A tryptophan on a target loop, ringed by binder side chains, marks this site on UPF0102 protein A3843_09205 from Hyphomicrobiales. A 75-residue helical minibinder covers that loop and a neighboring helix. All structures here are computed, and each change in binding reflects how a prediction model rates the interface, not a measurement.

Target: MVSITPKTSRATTGRRESRQKAERRGLRAETLACWLLRLKGYRILTRRFKTRQGEIDIVAQRGARLAFVEVKARQTPRAALEALTPRTQRRIENAARQWTSRAQPTADLTYCFDAILVCPWCWPCHVTNAFAPQAHW

Starting binder: MDIIKMVEKYIYQLENNPDALAEFARAFDYEEEARSGKGYNQKMIAKDAKKAKERVIKVFKAKLEELKKEPAEAQ

Backbone model:
């Protein structure tokens, strides 16, 4: 039997997702991304690296490839990619510089900025080199 | 969006849809396939597709179990 009870609609109030619910979704998507990166042979070096100037969800390495990975959980891949705004990209770049300064990697690495998209009705997608850094590295 | 239901759906697809492994491998391994021609393309999957599928299923199942341990009221 289908109820006639009105559901919350975006046309009435545009109910915002609670901060707590969004944070839990982000964390769940992030941990899924870590497992899948390990499946590809990545070693997870750091998770949720946060600084005053920015943050990175995952820092991972496979061979000479050092990936700074942002995880976006959205309804569609397009929406997830659009969430990689110029501001978000700058914050990731800032955090990556700080991570590199602290970790001081000794190998000759290629620094890459990736995204992992987690969307309903789609396989998780790893977009390598999702954006180029604004400043030279 | 419900990450548990999504992972359950991924497992179901891998267990019941013969194309699922190739679809996943392309989505999550695109650069390797494009560069090498030896990633999870048809040739590589045909050589050891059963073992590769079992490994991927095991990872998703492990993640599903991790998610189910989280408290429900934290939703």

Swapped residues always belong to the binder, and the partners they touch belong to the target.

## Trial 1: I3D+M6W+E31D

Ile3 rests against target Arg25 and Arg28, Met6 against Val118, Cys119 and Pro120, and Glu31 against Thr128. Would one expect I3D+M6W+E31D to bind less well than the start?

Yes, predicted binding is far weaker, with no reliable placement. Charge at position 3 or bulk at 6 may disrupt packing.

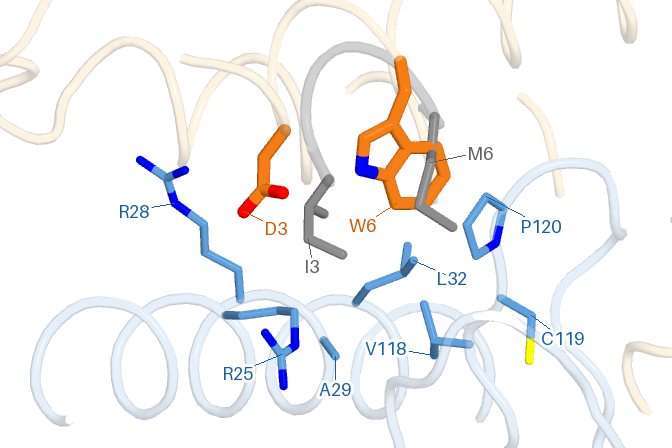
M6W and I3D overlaid on the earlier pose near target Arg28 and Pro120, with old side chains gray, new ones orange and target residues blue. Only one of the repeated predictions is pictured each time, with dashes for its possible hydrogen bonds; the text follows the consensus of the predictions, so the two can differ.

## Trial 2: Y30G

Tyr30, in a loop, has no lasting partner. Does Y30G gain or lose predicted affinity?

It gains predicted affinity, becoming the best design so far. Gly30 grazes target Lys40 and His126, and binder Asp29's backbone now hydrogen-bonds to Lys40. Glycine's flexibility may let the loop settle.

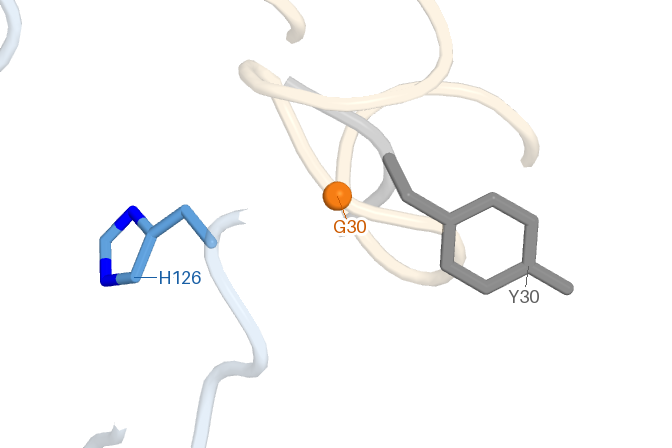
Y30G beside target His126.

## Trial 3: E23S

Glu23, in helix 2, touches and hydrogen-bonds to the target's loop tryptophan, Trp123. Does E23S raise, lower or preserve modelled binding?

It preserves modelled binding and is not kept. Serine retains contact without the hydrogen bond, suggesting that bond is dispensable.

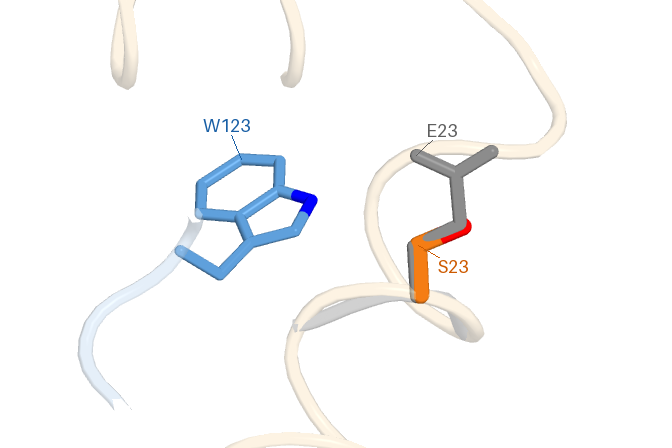
E23S beside target Trp123.

## Trial 4: K63R+P71E

In helix 5, Lys63 meets target Thr31 and Leu32, while Pro71 brushes Arg24. Is K63R+P71E predicted to bind less well than the best design so far?

No, better binding is predicted, and both swaps carry forward. Arg63 keeps the same partners, and Glu71 forms a salt bridge with target Arg28. Charge pairing or removing a helical proline could help, though neither swap is tested alone.

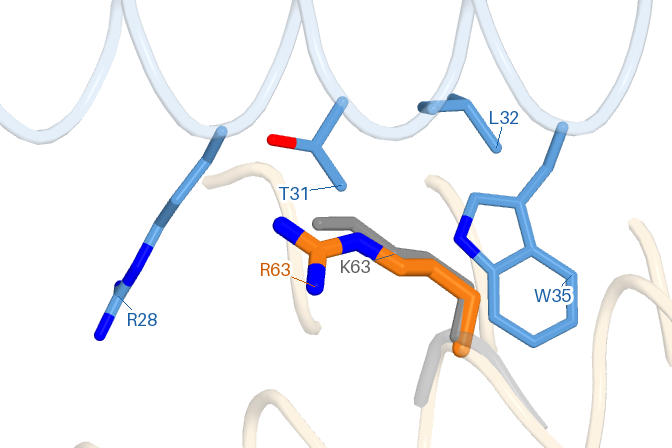
K63R near target Thr31 and Leu32.

## Trial 5: L14V+F60Y+E66R

Leu14 touches target Trp123, Phe60 lies against Leu32 and Leu36, and Glu66 skims Trp35. Is L14V+F60Y+E66R expected to gain or lose affinity?

A large loss is expected, so it is dropped. No trustworthy complex emerges to show whether the shorter side chain, added hydroxyl or reversed charge is responsible.

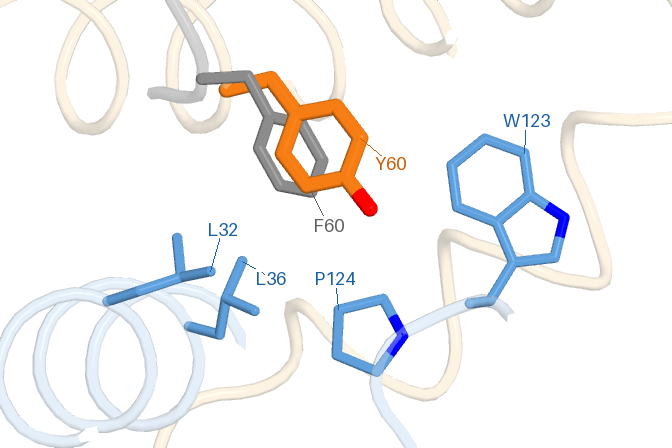
F60Y overlaid on the earlier pose near target Leu32 and Leu36.

## Trial 6: E32Q+E33D

In helix 3, Glu32 grazes target Thr128 and Asn129, and Glu33 forms a salt bridge with Arg62. Does E32Q+E33D raise, lower or preserve computed binding?

Computed binding is preserved, and the glutamates stay. Neither replacement holds a steady contact, so these probably exposed interactions seem to add little.

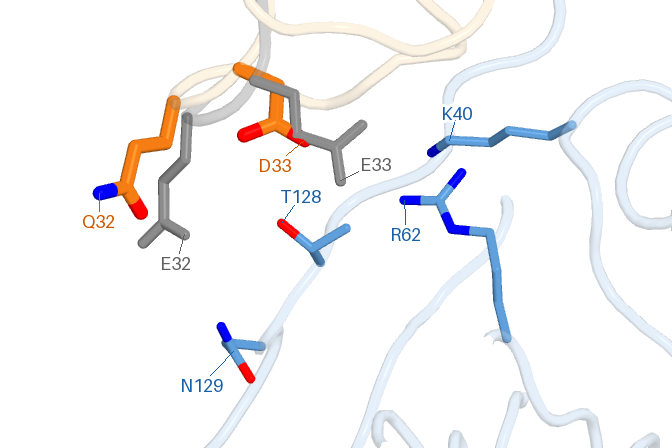
E32Q and E33D near target Arg62, Thr128 and Asn129.

## Trial 7: K9W+N41I+R63A

Lys9 lightly touches target Pro120 and Trp121, Asn41 brushes Leu39 and Lys40, and Arg63 meets Thr31 and Leu32. Would one expect K9W+N41I+R63A to bind less well than the best design so far?

No, better binding is expected, and all three are kept. Trp9 lies against target Trp121, Ile41 against Lys40, and Ala63 against Leu32 and Trp35. Binder Val7, Phe24 and Tyr40 gain contacts, while Glu33 and Glu70 lose salt bridges. Closer nonpolar packing plausibly outweighs those losses, but no single swap can take credit.

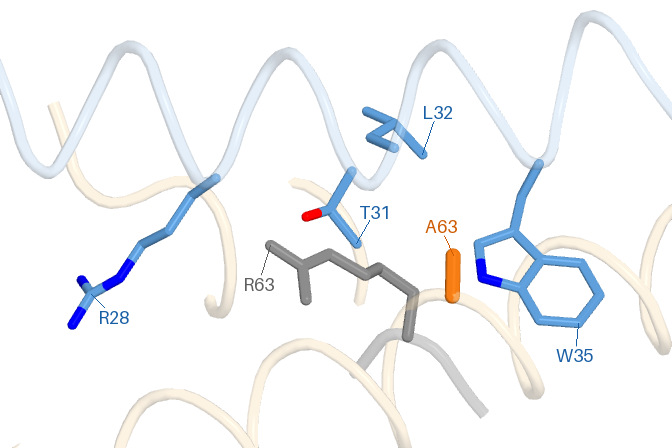
R63A near target Thr31, Leu32 and Trp35.

## Trial 8: Y10F

Tyr10, in helix 1, lines target Cys122, Trp123 and Pro124, hydrogen-bonding to Cys122's backbone. Does Y10F gain or lose predicted affinity?

Neither; predicted affinity is about the same, and tyrosine stays. Phenylalanine loses the bond but keeps those neighbors, suggesting the hydroxyl contributes little.

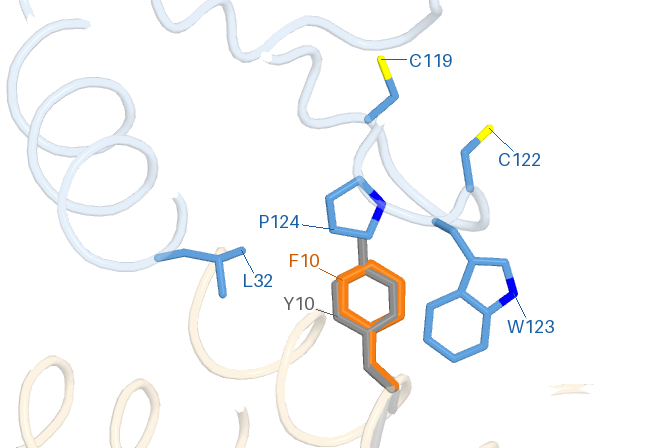
Y10F beside target Cys122, Trp123 and Pro124.

## Trial 9: A27S

Ala27, in helix 2, shares a backbone hydrogen bond with target His126. Does A27S raise, lower or preserve modelled binding?

Modelled binding holds level, and alanine stays. Serine adds hydrogen bonds to the backbone of target Trp123 and Pro124, which may only repay the cost of displacing water.

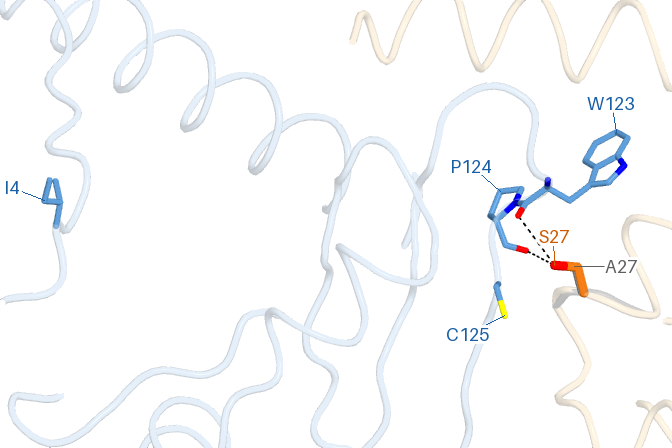
A27S near target Trp123 and Pro124.

## Trial 10: Y10F+Y40K+L67I

Tyr10 lines the target's tryptophan loop, Tyr40 touches target Lys40 and Arg62, and Leu67 meets Arg28 and Thr31. Is Y10F+Y40K+L67I expected to bind the target less well?

No, comparable binding is expected, and nothing carries forward. Phe10 lacks the hydrogen bond, the new lysine misses target Arg62, and Ile67 keeps leucine's partners. The remaining packing apparently suffices.

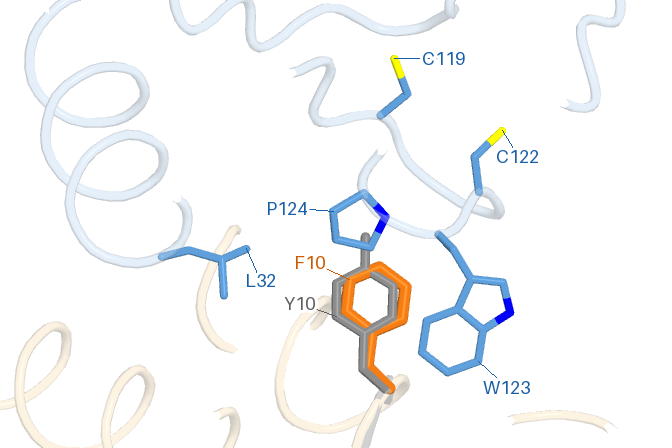
Y10F near target Cys122 and Trp123.

## Trial 11: E31M+F60Y

Glu31 now has no stable partner, while Phe60 touches target Leu32, Leu36 and Pro124. Is E31M+F60Y expected to gain or lose affinity?

Neither is expected, and the pair is set aside. Met31 stays unengaged, and Tyr60 keeps both leucines while trading Pro124 for Trp123. The hydroxyl seems tolerable here, so trial 5's loss may reflect its other swaps or its different background.

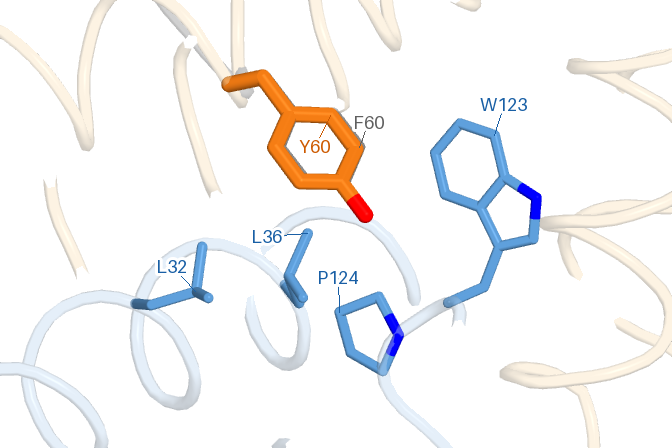
F60Y among target Leu32, Leu36 and Trp123.

## Trial 12: E31L

Consider E31L, which replaces that unengaged helix 3 glutamate. Does it raise, lower or preserve computed binding?

It preserves computed binding and is not adopted. Leucine also finds no lasting partner, so its nonpolar surface presumably goes unused.

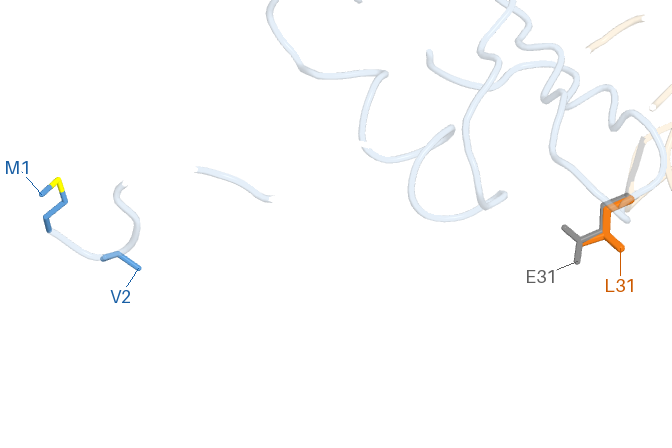
E31L with target Met1 and Val2.

## Trial 13: E31P+A62K

Glu31 sits free of the target, and Ala62, in helix 5, touches target Trp35. Would one expect E31P+A62K to bind less well?

No, similar binding is expected, and neither is kept. Pro31 grazes target His126, and Lys62 still meets Trp35, perhaps through its hydrocarbon stem. Binder Glu32 gains hydrogen bonds to target Thr128 and Asn129 without evident benefit.

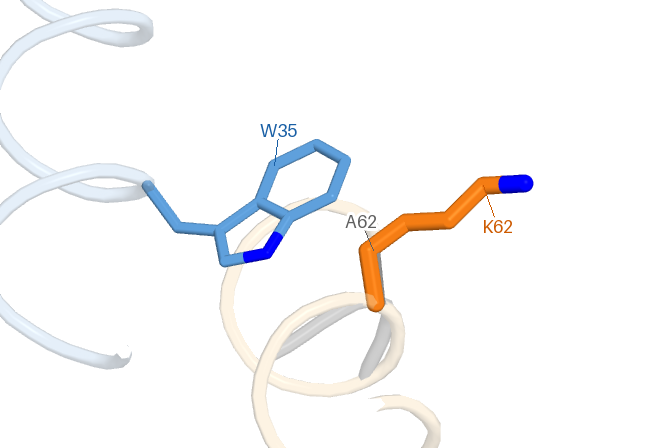
A62K beside target Trp35.

## Trial 14: W9Y+E31D

Trp9, in helix 1, leans on target Trp121, while Glu31 lacks a partner. Does W9Y+E31D gain or lose predicted affinity?

Neither; predicted affinity holds, and the best design so far stands. Asp31 remains free and Tyr9 keeps the contact, suggesting a smaller aromatic ring serves too.

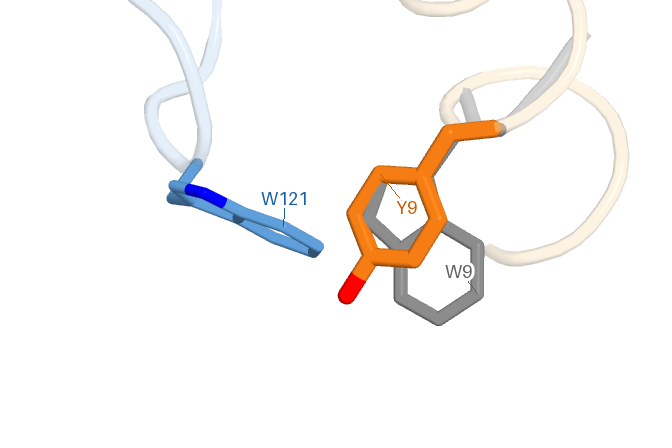
W9Y beside target Trp121.

## Trial 15: V7Y+A27N+A63I

Val7 touches target Leu32, Ala27 bonds to His126's backbone, and Ala63 meets Leu32 and Trp35. Does V7Y+A27N+A63I raise, lower or preserve modelled binding?

It lowers modelled binding sharply and is discarded. Those contacts persist, with Asn27 adding target Trp123 and Ile63 adding Leu36, but binder Met1 loses Arg25, Ala73 and Arg74. Three larger side chains may wedge the binder out of position, though none can be blamed individually.

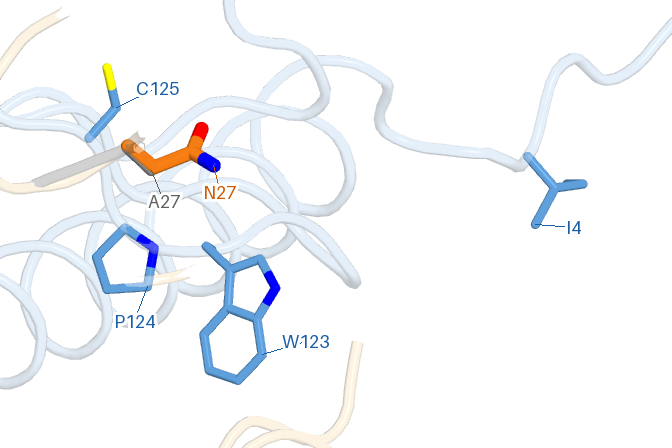
A27N near target Trp123, Pro124 and Cys125.

## Trial 16: Y40K+V59S+A62K

Tyr40 contacts target Lys40 and Arg62, Val59 spans Trp35 and Leu39, and Ala62 touches Trp35. Is Y40K+V59S+A62K predicted to bind less well than the best design so far?

No, comparable binding is predicted, and none of the swaps is retained. Binder position 40 loses target Arg62 and Ser59 loses Trp35, which Lys62 still touches. A new salt bridge from binder Glu66 to target Arg47 may compensate.

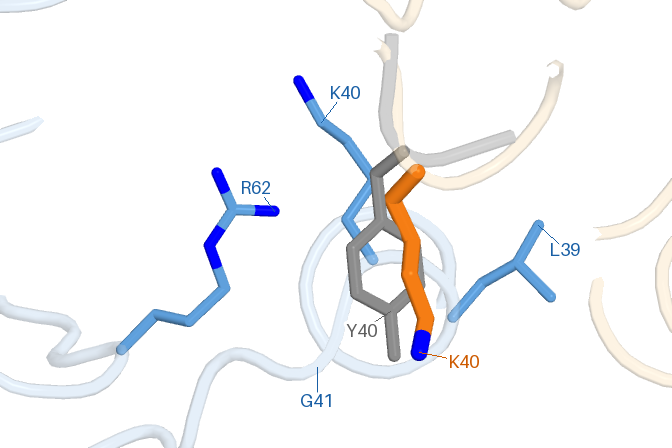
Y40K near target Lys40 and Arg62.

## Trial 17: W9Y+E23Q+F24V

Trp9 meets target Trp121, Glu23 hydrogen-bonds to Trp123, and Phe24 spans Leu36, Leu39, Trp123 and Pro124. Does W9Y+E23Q+F24V gain or lose predicted affinity?

Neither; predicted affinity is similar, and the swaps are left behind. Tyr9 and Gln23 maintain the old contacts, while Val24 keeps only Trp123. New contacts from binder Ala27 and Glu32 might offset the lost packing.

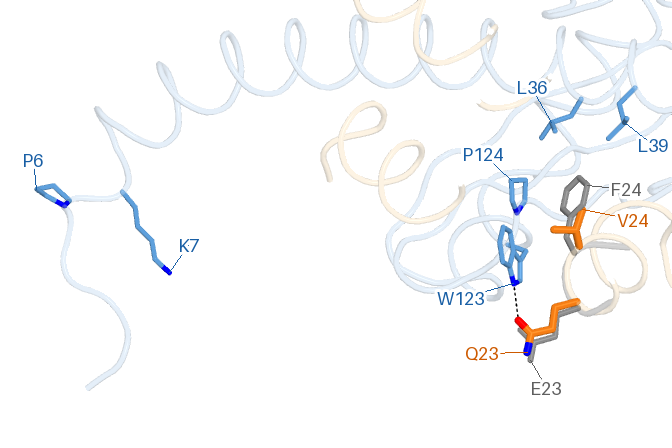
F24V and E23Q near target Leu36, Leu39 and Trp123.

## What the predictions favor

The overall best design comes from trial 7. It carries K9W+Y30G+N41I+K63A+P71E relative to the start and is predicted to bind far better.

Final binder: MDIIKMVEWYIYQLENNPDALAEFARAFDGEEEARSGKGYIQKMIAKDAKKAKERVIKVFKAALEELKKEEAEAQ

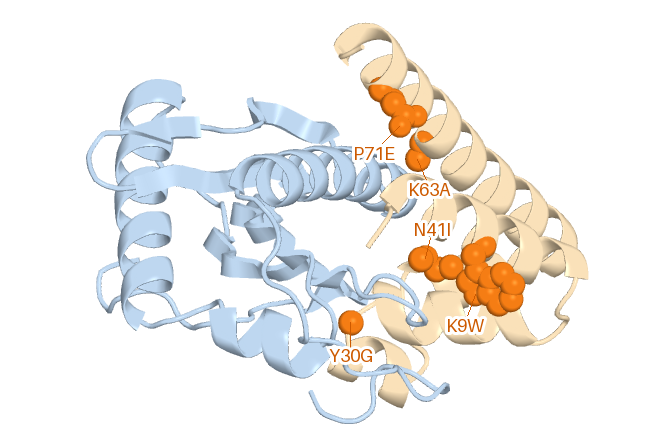
The whole final complex, with the target pale blue, the binder pale orange and side chains that differ from the start as orange spheres.

The predictions favor nonpolar cover over two target patches. On the Trp121 to Pro124 loop, that means aromatic rings at binder positions 9 and 10, supported by Leu14 and Phe24, although valine at 24 is tolerated in one combination. On the helix bearing Leu32, Trp35, Leu36 and Leu39, it means an aromatic at binder position 60, with a small alanine at 63 in the best design. Near target Lys40, glycine at binder position 30 is the only swap shown to help alone, while Ile41 and Glu71 arrive within favorable combinations.

Side-chain hydrogen bonds at binder positions 10, 23 and 27 appear to matter little, as do the swaps tried at 31 to 33. The predictions disfavor combining charge at 3 with bulk at 6, enlarging 7, 27 and 63 together, and shortening Leu14 alongside tyrosine at 60 and arginine at 66.